# Fitting a minibinder to a Mesorhizobium aldo/keto reductase

A tryptophan sits on a helix at one end of this site, with arginines and aspartates for company. From there the surface runs through loops to a helical stretch rich in nonpolar side chains. The target is an aldo/keto reductase from an unclassified Mesorhizobium, possibly just one domain of it, and the binder has 82 residues.

Target sequence: MATNQIEMSVLKTNALMDGSLDHAQRLGYAPMIWSPLGGGLLFTGKEGREARVRAAIAAVAAEIGAGDLAAVAIAWLLRHPARLAPVLGTMKPERLAAMVKALEIDLDRQQWFAILEASEGRPVA

Starting binder: QEISSFESAFALLKELAKKIKKKESLSTVRRVAINIFESAEKYVEKQPDISDEDRRELNFLASRALDLLQYKLQNDDSFFFQ

The predicted pose of the binder on its target:
């Protein structure tokens, strides 16, 4: 297998369109997702995309009463049917804590696509 | 009164698989998965340097728990298939 590791996050969404997730589903394996929080750019990034996504995630967090934007970003990845496995890497306590919070979040269809649209910078139909 | 060991977390992984096979609710399955990650978090917090072997086993545990949970979600939720 050339790779089953995919870089994907709310800030890097090309895997949704390039066929790699469909390929993983057909082969029955769970892709390992690197940089699930965009390497921290979700919180520190100054580009228009990063600001749009941060605002969309914050709005969703407010709707559901969640206080952790990282948890919402991870929940977004976990909601996809390709069984995405965010890499926990060195097993730092803060990443495990974010995962615990993410597992309590169940984004609905409107919330999931609102985040995607913010990331793409355009409507997605 | 087992506190936080790999044996405890692996027992929870077996419980998770069993509850999925018995078709228990998504909320029940989700709670067991959360307990696995909470147990892993507590284990790591107690250790300034986990060994490479412990790290590999924790990653395996986490990967299996996520796979099982997402399998249950896929079978109980048609969110993307409507």
């Amino acid at each position: 297998m050339a790779t089953n590791q995919i870089e994907m996050s709310v800030l890097k969404t090309n895997a949704l369109m390039d066929g790699s997730l469909d390929h993983a589903q057909r082969l029955g394996y769970a892709p390992m997702i690197w940089s699930p929080l965009g390497g921290g750019l979700l919180f520190t990034g100054k580009e228009g995309r990063e600001a749009r996504v941060r605002a969309a995630i914050a709005a969703v967090a407010a709707e559901i009463g969640a206080g952790d934007l990282a948890a919402v970003a991870i929940a977004w990845l976990l909601r996809h049917p390709a069984r995405l496995a965010p890499v926990l890497g060195t097993m730092k306590p803060e990443r495990l804590a974010a995962m615990v919070k993410a597992l309590e979040i169940d984004l609905d269809r409107q919330q999931w696509f609102a985040i995607l649209e913010a990331s793409e910078g355009r409507p997605v139909a | 009164q087992e506190i936080s060991s790999f044996e405890s977390a692996f027992a929870l992984l077996k419980e998770l698989a069993k509850k999925i096979k018995k078709k228990e609710s998504l909320s029940t399955v989700r709670r067991v998965a959360i307990n696995i990650f909470e147990s892993a978090e507590k284990y790591v917090e107690k250790q300034p340097d986990i060994s490479d072997e412990d790290r590999r086993e924790l990653n395996f545990l986490a990967s299996r728990a996520l796979d099982l949970l997402q399998y249950k979600l896929q079978n109980d939720d048609s969110f993307f298939f409507q």

All structures and effects here come from computation, not from experiment. Every change is made in the binder, and each mutant is compared with the current lead, initially the starting design.

## Helices and loops across the site

Would E41→L/I50→R/L73→Q be a stronger or weaker candidate for binding?

Prediction: stronger, and it becomes the current lead. On binder helix 2, L41 keeps the glutamate's contacts with target L96 and A97 and adds P93, a nonpolar patch that should suit leucine. The binder's I50, in a loop, and L73, on helix 3, only graze the target, whereas R50 and Q73 hydrogen-bond to the backbone of target M91 and L78, respectively. Binder Q74 also gains a backbone bond to target P81, while binder R55 eases off target T90. This mutant alone cannot divide the credit.

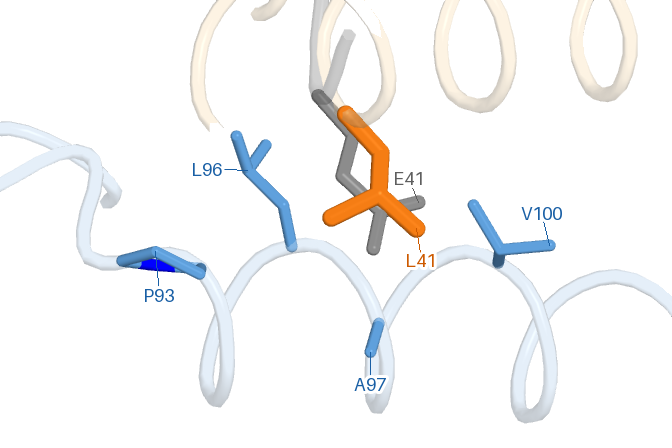
E41→L beside target P93, L96, A97 and V100, with the old side chain gray, the new one orange and the target's residues blue. In every panel, a dashed line is a polar contact in that particular model; the text counts only contacts that most of the models share.

What consequence does F79→D have for binding?

Prediction: binding strengthens, and the change is kept. In the binder's tail, F79 lies against target R79, D108, R109 and W112, while D79 makes no lasting contact. Neighboring binder F80 takes over, leaving target H80 and P81 for R79, D108 and a backbone hydrogen bond to R109. The pocket still holds a phenylalanine, and the tail plausibly sits better this way.

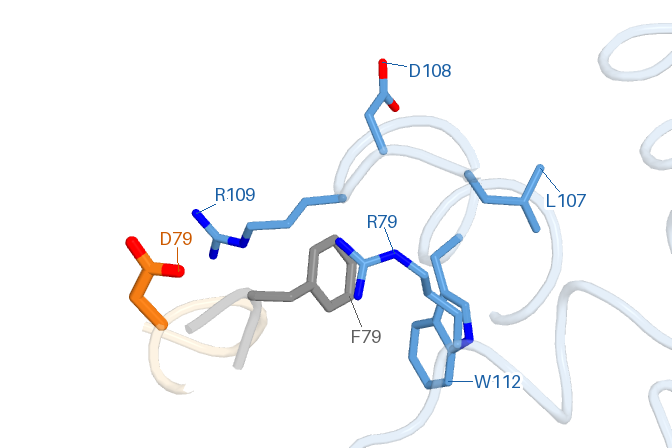
F79→D with target R79, L107, D108, R109 and W112.

What happens to affinity when L69→F is introduced?

Prediction: it rises, so F69 joins the current lead. From helix 3, leucine hardly reaches target L103, but the larger ring rests against it, probably filling spare room. Binder R30 also gains a hydrogen bond to the backbone of target L103 and a salt bridge with D106.

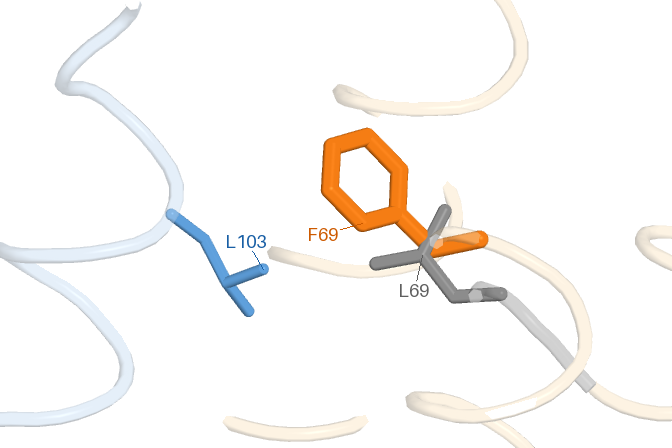
L69→F beside target L103.

## Around target M91 and P93

Up, down or flat: how does E45→Q affect binding?

Prediction: flat, so the current lead stays. On helix 2, E45 only brushes target P93, and Q45 finds no steady partner. The charge seems to matter little at this edge.

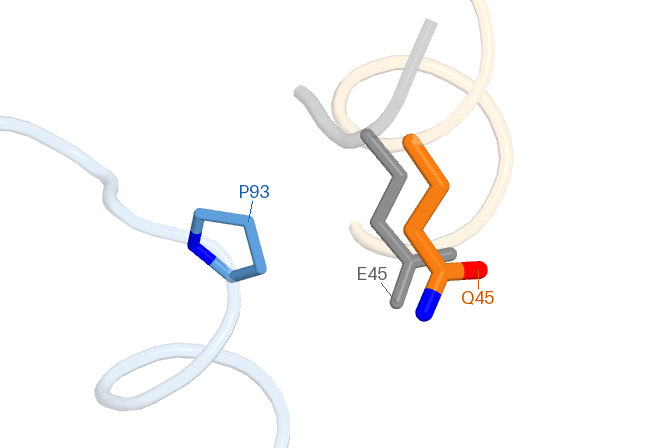
E45→Q near target P93.

Is V44→A/R55→E/N59→Q a poorer binder than the current lead?

Prediction: yes, and it is dropped. A44 loses valine's contacts with target P93 and L96, and E55 loses arginine's light touch on T90 and M91. Q59 trades target M91 for L88, G89 and L96, hydrogen-bonding to the G89 backbone. The whole binder shifts: its I34 leaves target L103, and its R30 loses the salt bridge to target D106. The new contacts apparently cannot make up the difference.

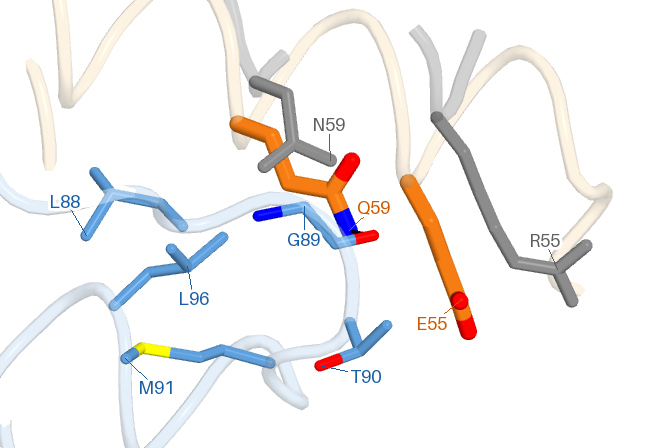
N59→Q and R55→E with target L88, G89, T90, M91 and L96, the old binder overlaid on the new pose.

What is the binding consequence of V44→A alone?

Prediction: none. The smaller helix 2 side chain lets go of target L96 but keeps P93, which binder E45 now contacts too. V44 stays, and the previous decline seems to need at least one of the other changes.

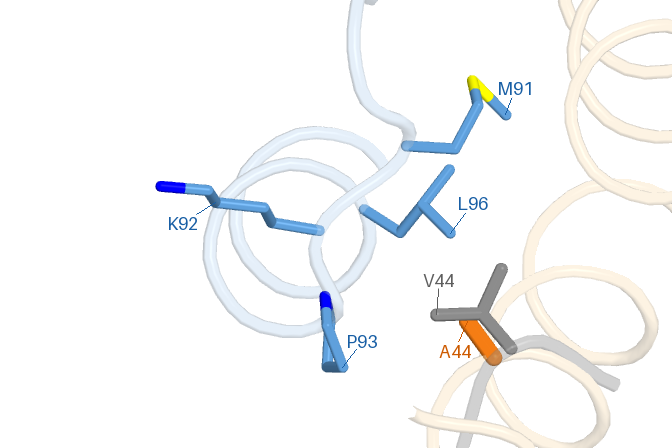
V44→A with target M91, K92, P93 and L96.

## Helix 3 beside target L78 to P81

Would Q73→L make a stronger or weaker candidate?

Prediction: weaker. Restoring the original leucine preserves contact with target R79 but removes the hydrogen bond to the L78 backbone, and binder R30 sits less snugly against target D106. This isolates position 73 and suggests that glutamine's amide earns its place.

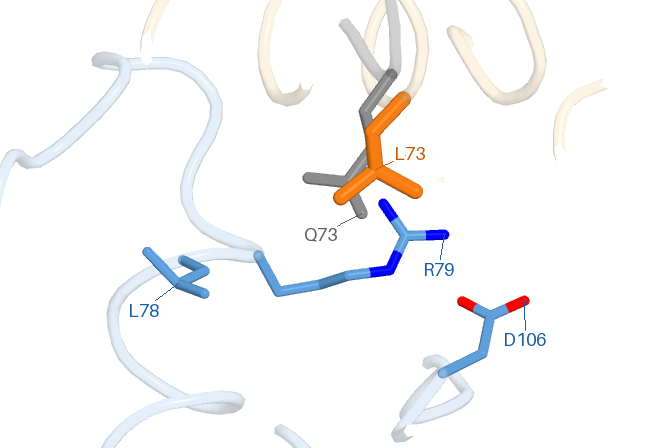
Q73→L with target L78, R79 and D106.

What does Q73→K do to binding?

Prediction: binding weakens, so Q73 stays. Lysine also loses the bond to target L78, and it puts a positive charge beside target R79. Binder R30 again loosens against target D106. Repulsion may contribute, but the missing hydrogen bond could explain both results at this position.

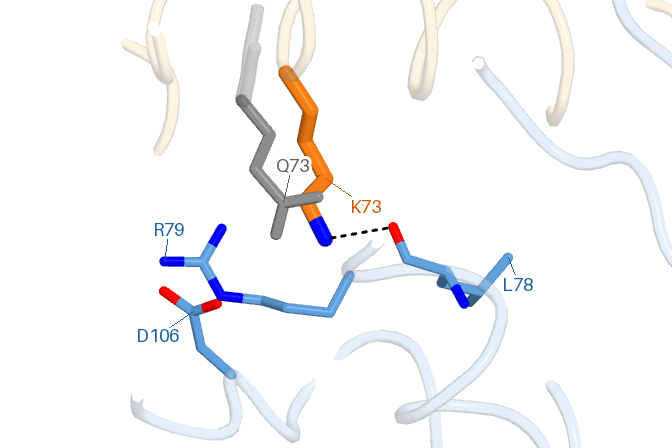
Q73→K with target L78, R79 and D106.

What happens to affinity with Q74→K?

Prediction: it holds steady, and the current lead is unchanged. Glutamine hydrogen-bonds to the backbone of target P81, while lysine simply leans on that proline. This bond looks easier to replace than the one next door.

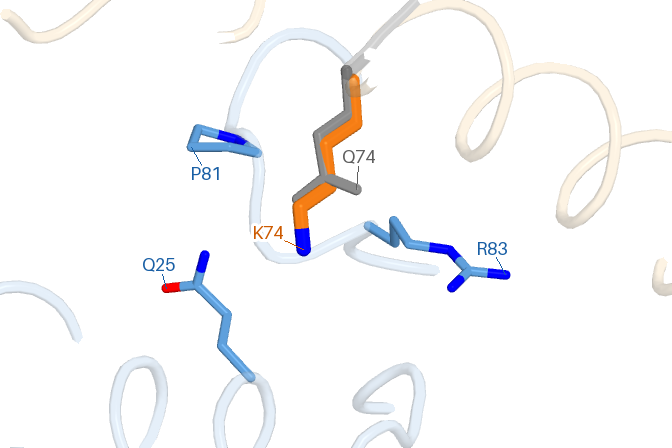
Q74→K with target Q25, P81 and R83.

## The tail and its helical neighbors

Up, down or flat for E38→D/E45→L/F80→Y?

Prediction: far down, and the mutant is discarded. In the current lead, E38 touches target V100 near the like-charged E104, E45 skims P93, and F80 fills the pocket by W112. The mutant yields no reliable binding arrangement, so its contacts cannot explain the result. A shorter acid, an exposed leucine or an added hydroxyl could each be involved.

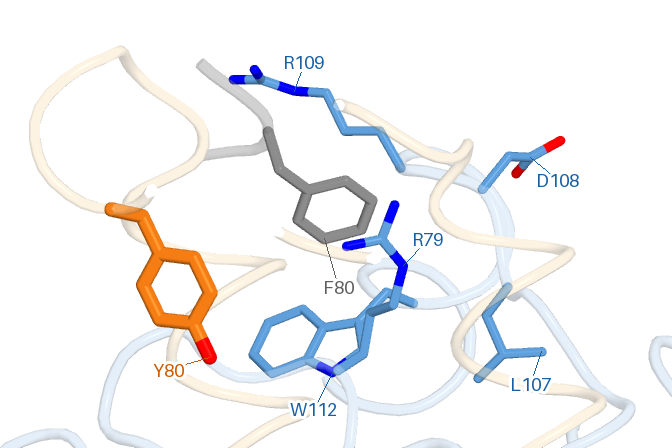
F80→Y with target R79, L107, D108, R109 and W112, the mutant overlaid on the earlier design's pose.

Is Q73→V/Q74→Y/F80→D a poorer binder than the current lead?

Prediction: yes, far poorer, and it is set aside. V73 and Y74 make no stable contacts, forfeiting the backbone bonds to target L78 and P81. D80 only grazes target R79 and R109, leaving W112 without that ring. Farther off, binder F37 and A40 lose target L96. The emptied pocket is a plausible cause, but losing Q73 is costly by itself.

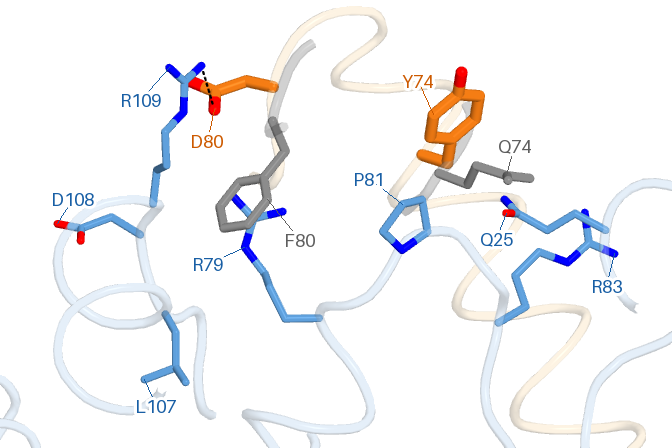
F80→D and Q74→Y with target Q25, R79, P81, R83, L107, D108 and R109.

## Helix 2 over target L96

What is the binding consequence of L41→N?

Prediction: decline. Asparagine keeps target L96 but loses P93 and A97. Binder A40 also slips off target L96, and binder L58 off target M91. A small polar amide seems a poor cover for this greasy patch, so L41 stays.

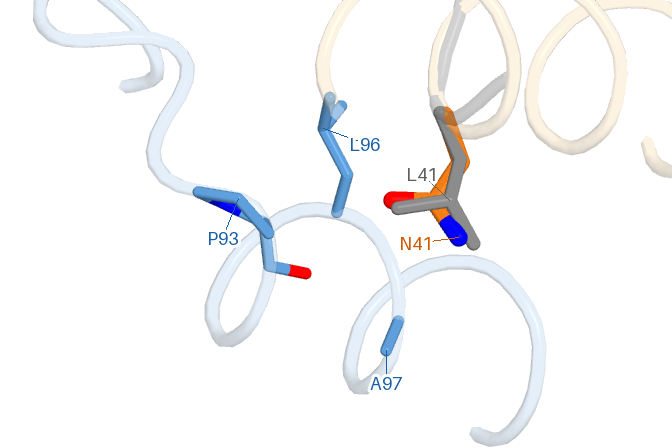
L41→N with target P93, L96 and A97.

Would L41→R be a stronger or weaker candidate?

Prediction: far weaker, and it is not kept. Where leucine covers target P93, L96 and A97, the arginine mutant has no dependable placement to inspect. A long, charged side chain is presumably hard to bury here, which fits the preference for a nonpolar residue that asparagine suggests.

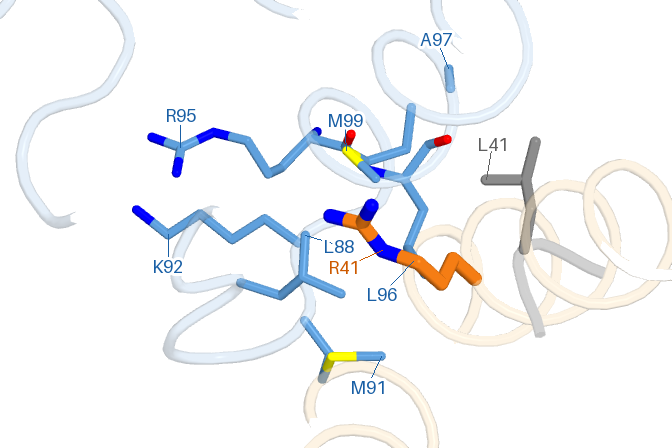
L41→R with target L88, M91, K92, R95, L96, A97 and M99, the mutant overlaid on the earlier design's pose.

## The target's loop from R83 to M91

What consequence does R50→M/N59→Q/Q70→K have for binding?

Prediction: binding becomes much weaker, and the current lead stands. Binder R50 bonds to the backbone of target T90 and M91, N59 touches M91, and Q70 bonds to the backbone of L78 and L84 while resting on R83. None of their replacements holds a contact, and the binder adopts a different pose. Lysine near target R83 may be unwelcome, but no single change can be blamed.

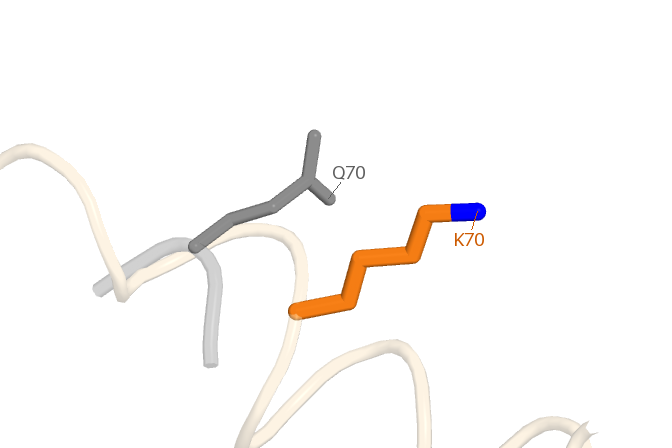
Q70→K, with the old binder overlaid on the new pose and no target residue near enough to draw.

What happens to affinity when Q70→M is introduced?

Prediction: it holds steady, so Q70 remains. Methionine gives up the backbone hydrogen bonds and instead lies along target R83, L84 and A85, while binder A40 loses target L96. Nonpolar contact can apparently stand in for polar bonding at this spot on helix 3.

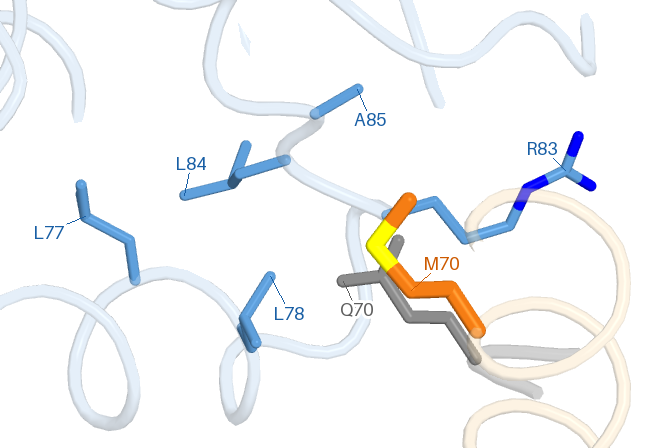
Q70→M with target L77, L78, R83, L84 and A85.

Up, down or flat: how does R55→T affect binding?

Prediction: flat, and the change is not adopted. On helix 3, arginine only skims target T90 and M91. Threonine settles against T90, while binder A40 loses target L96. Arginine's length and charge appear dispensable here.

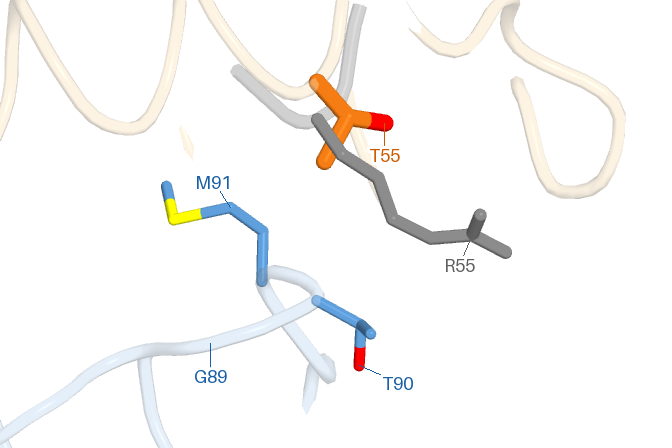
R55→T with target G89, T90 and M91.

## What this target wants

The best design overall carries E41→L/I50→R/L69→F/L73→Q/F79→D. It is predicted to bind far better than the start, with a confidently modelled interface.

Final binder: QEISSFESAFALLKELAKKIKKKESLSTVRRVAINIFESALKYVEKQPDRSDEDRRELNFLASRALDLFQYKQQNDDSDFFQ

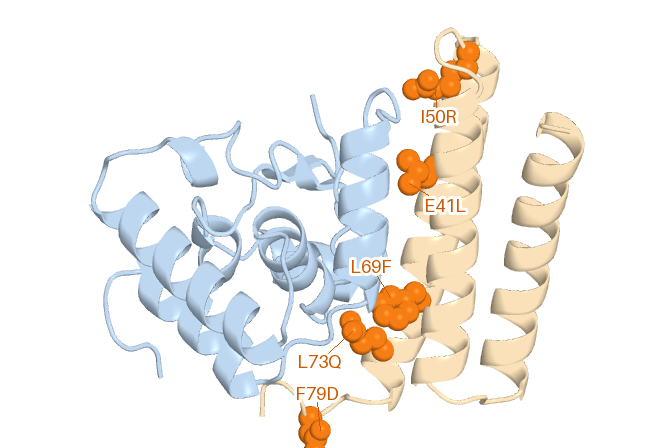
The final complex, with the target pale blue, the binder pale orange and side chains that differ from the start as orange spheres.

The predictions favor nonpolar cover for the target's helical patch: binder L41 over P93, L96 and A97, and F69 against L103. Binder I34, F37 and L66 extend that cover, though they are never varied. In the tail, the favored arrangement has D79 free and F80 in the pocket by target W112.

Among polar contacts, the clearest preference is for binder Q73, bonded to the backbone of target L78. Binder R50 holds the backbone of target T90 and M91, and binder R30, D67 and D77 pair with target D106, R83 and R79, respectively, though none of these is tested alone.

Binder positions 44, 45, 55, 70 and 74 each tolerate the single change tried. The predictions argue against asparagine or arginine at 41 and leucine or lysine at 73. They also suggest caution with F80 and N59, whose replacements appear only in combinations expected to bind worse.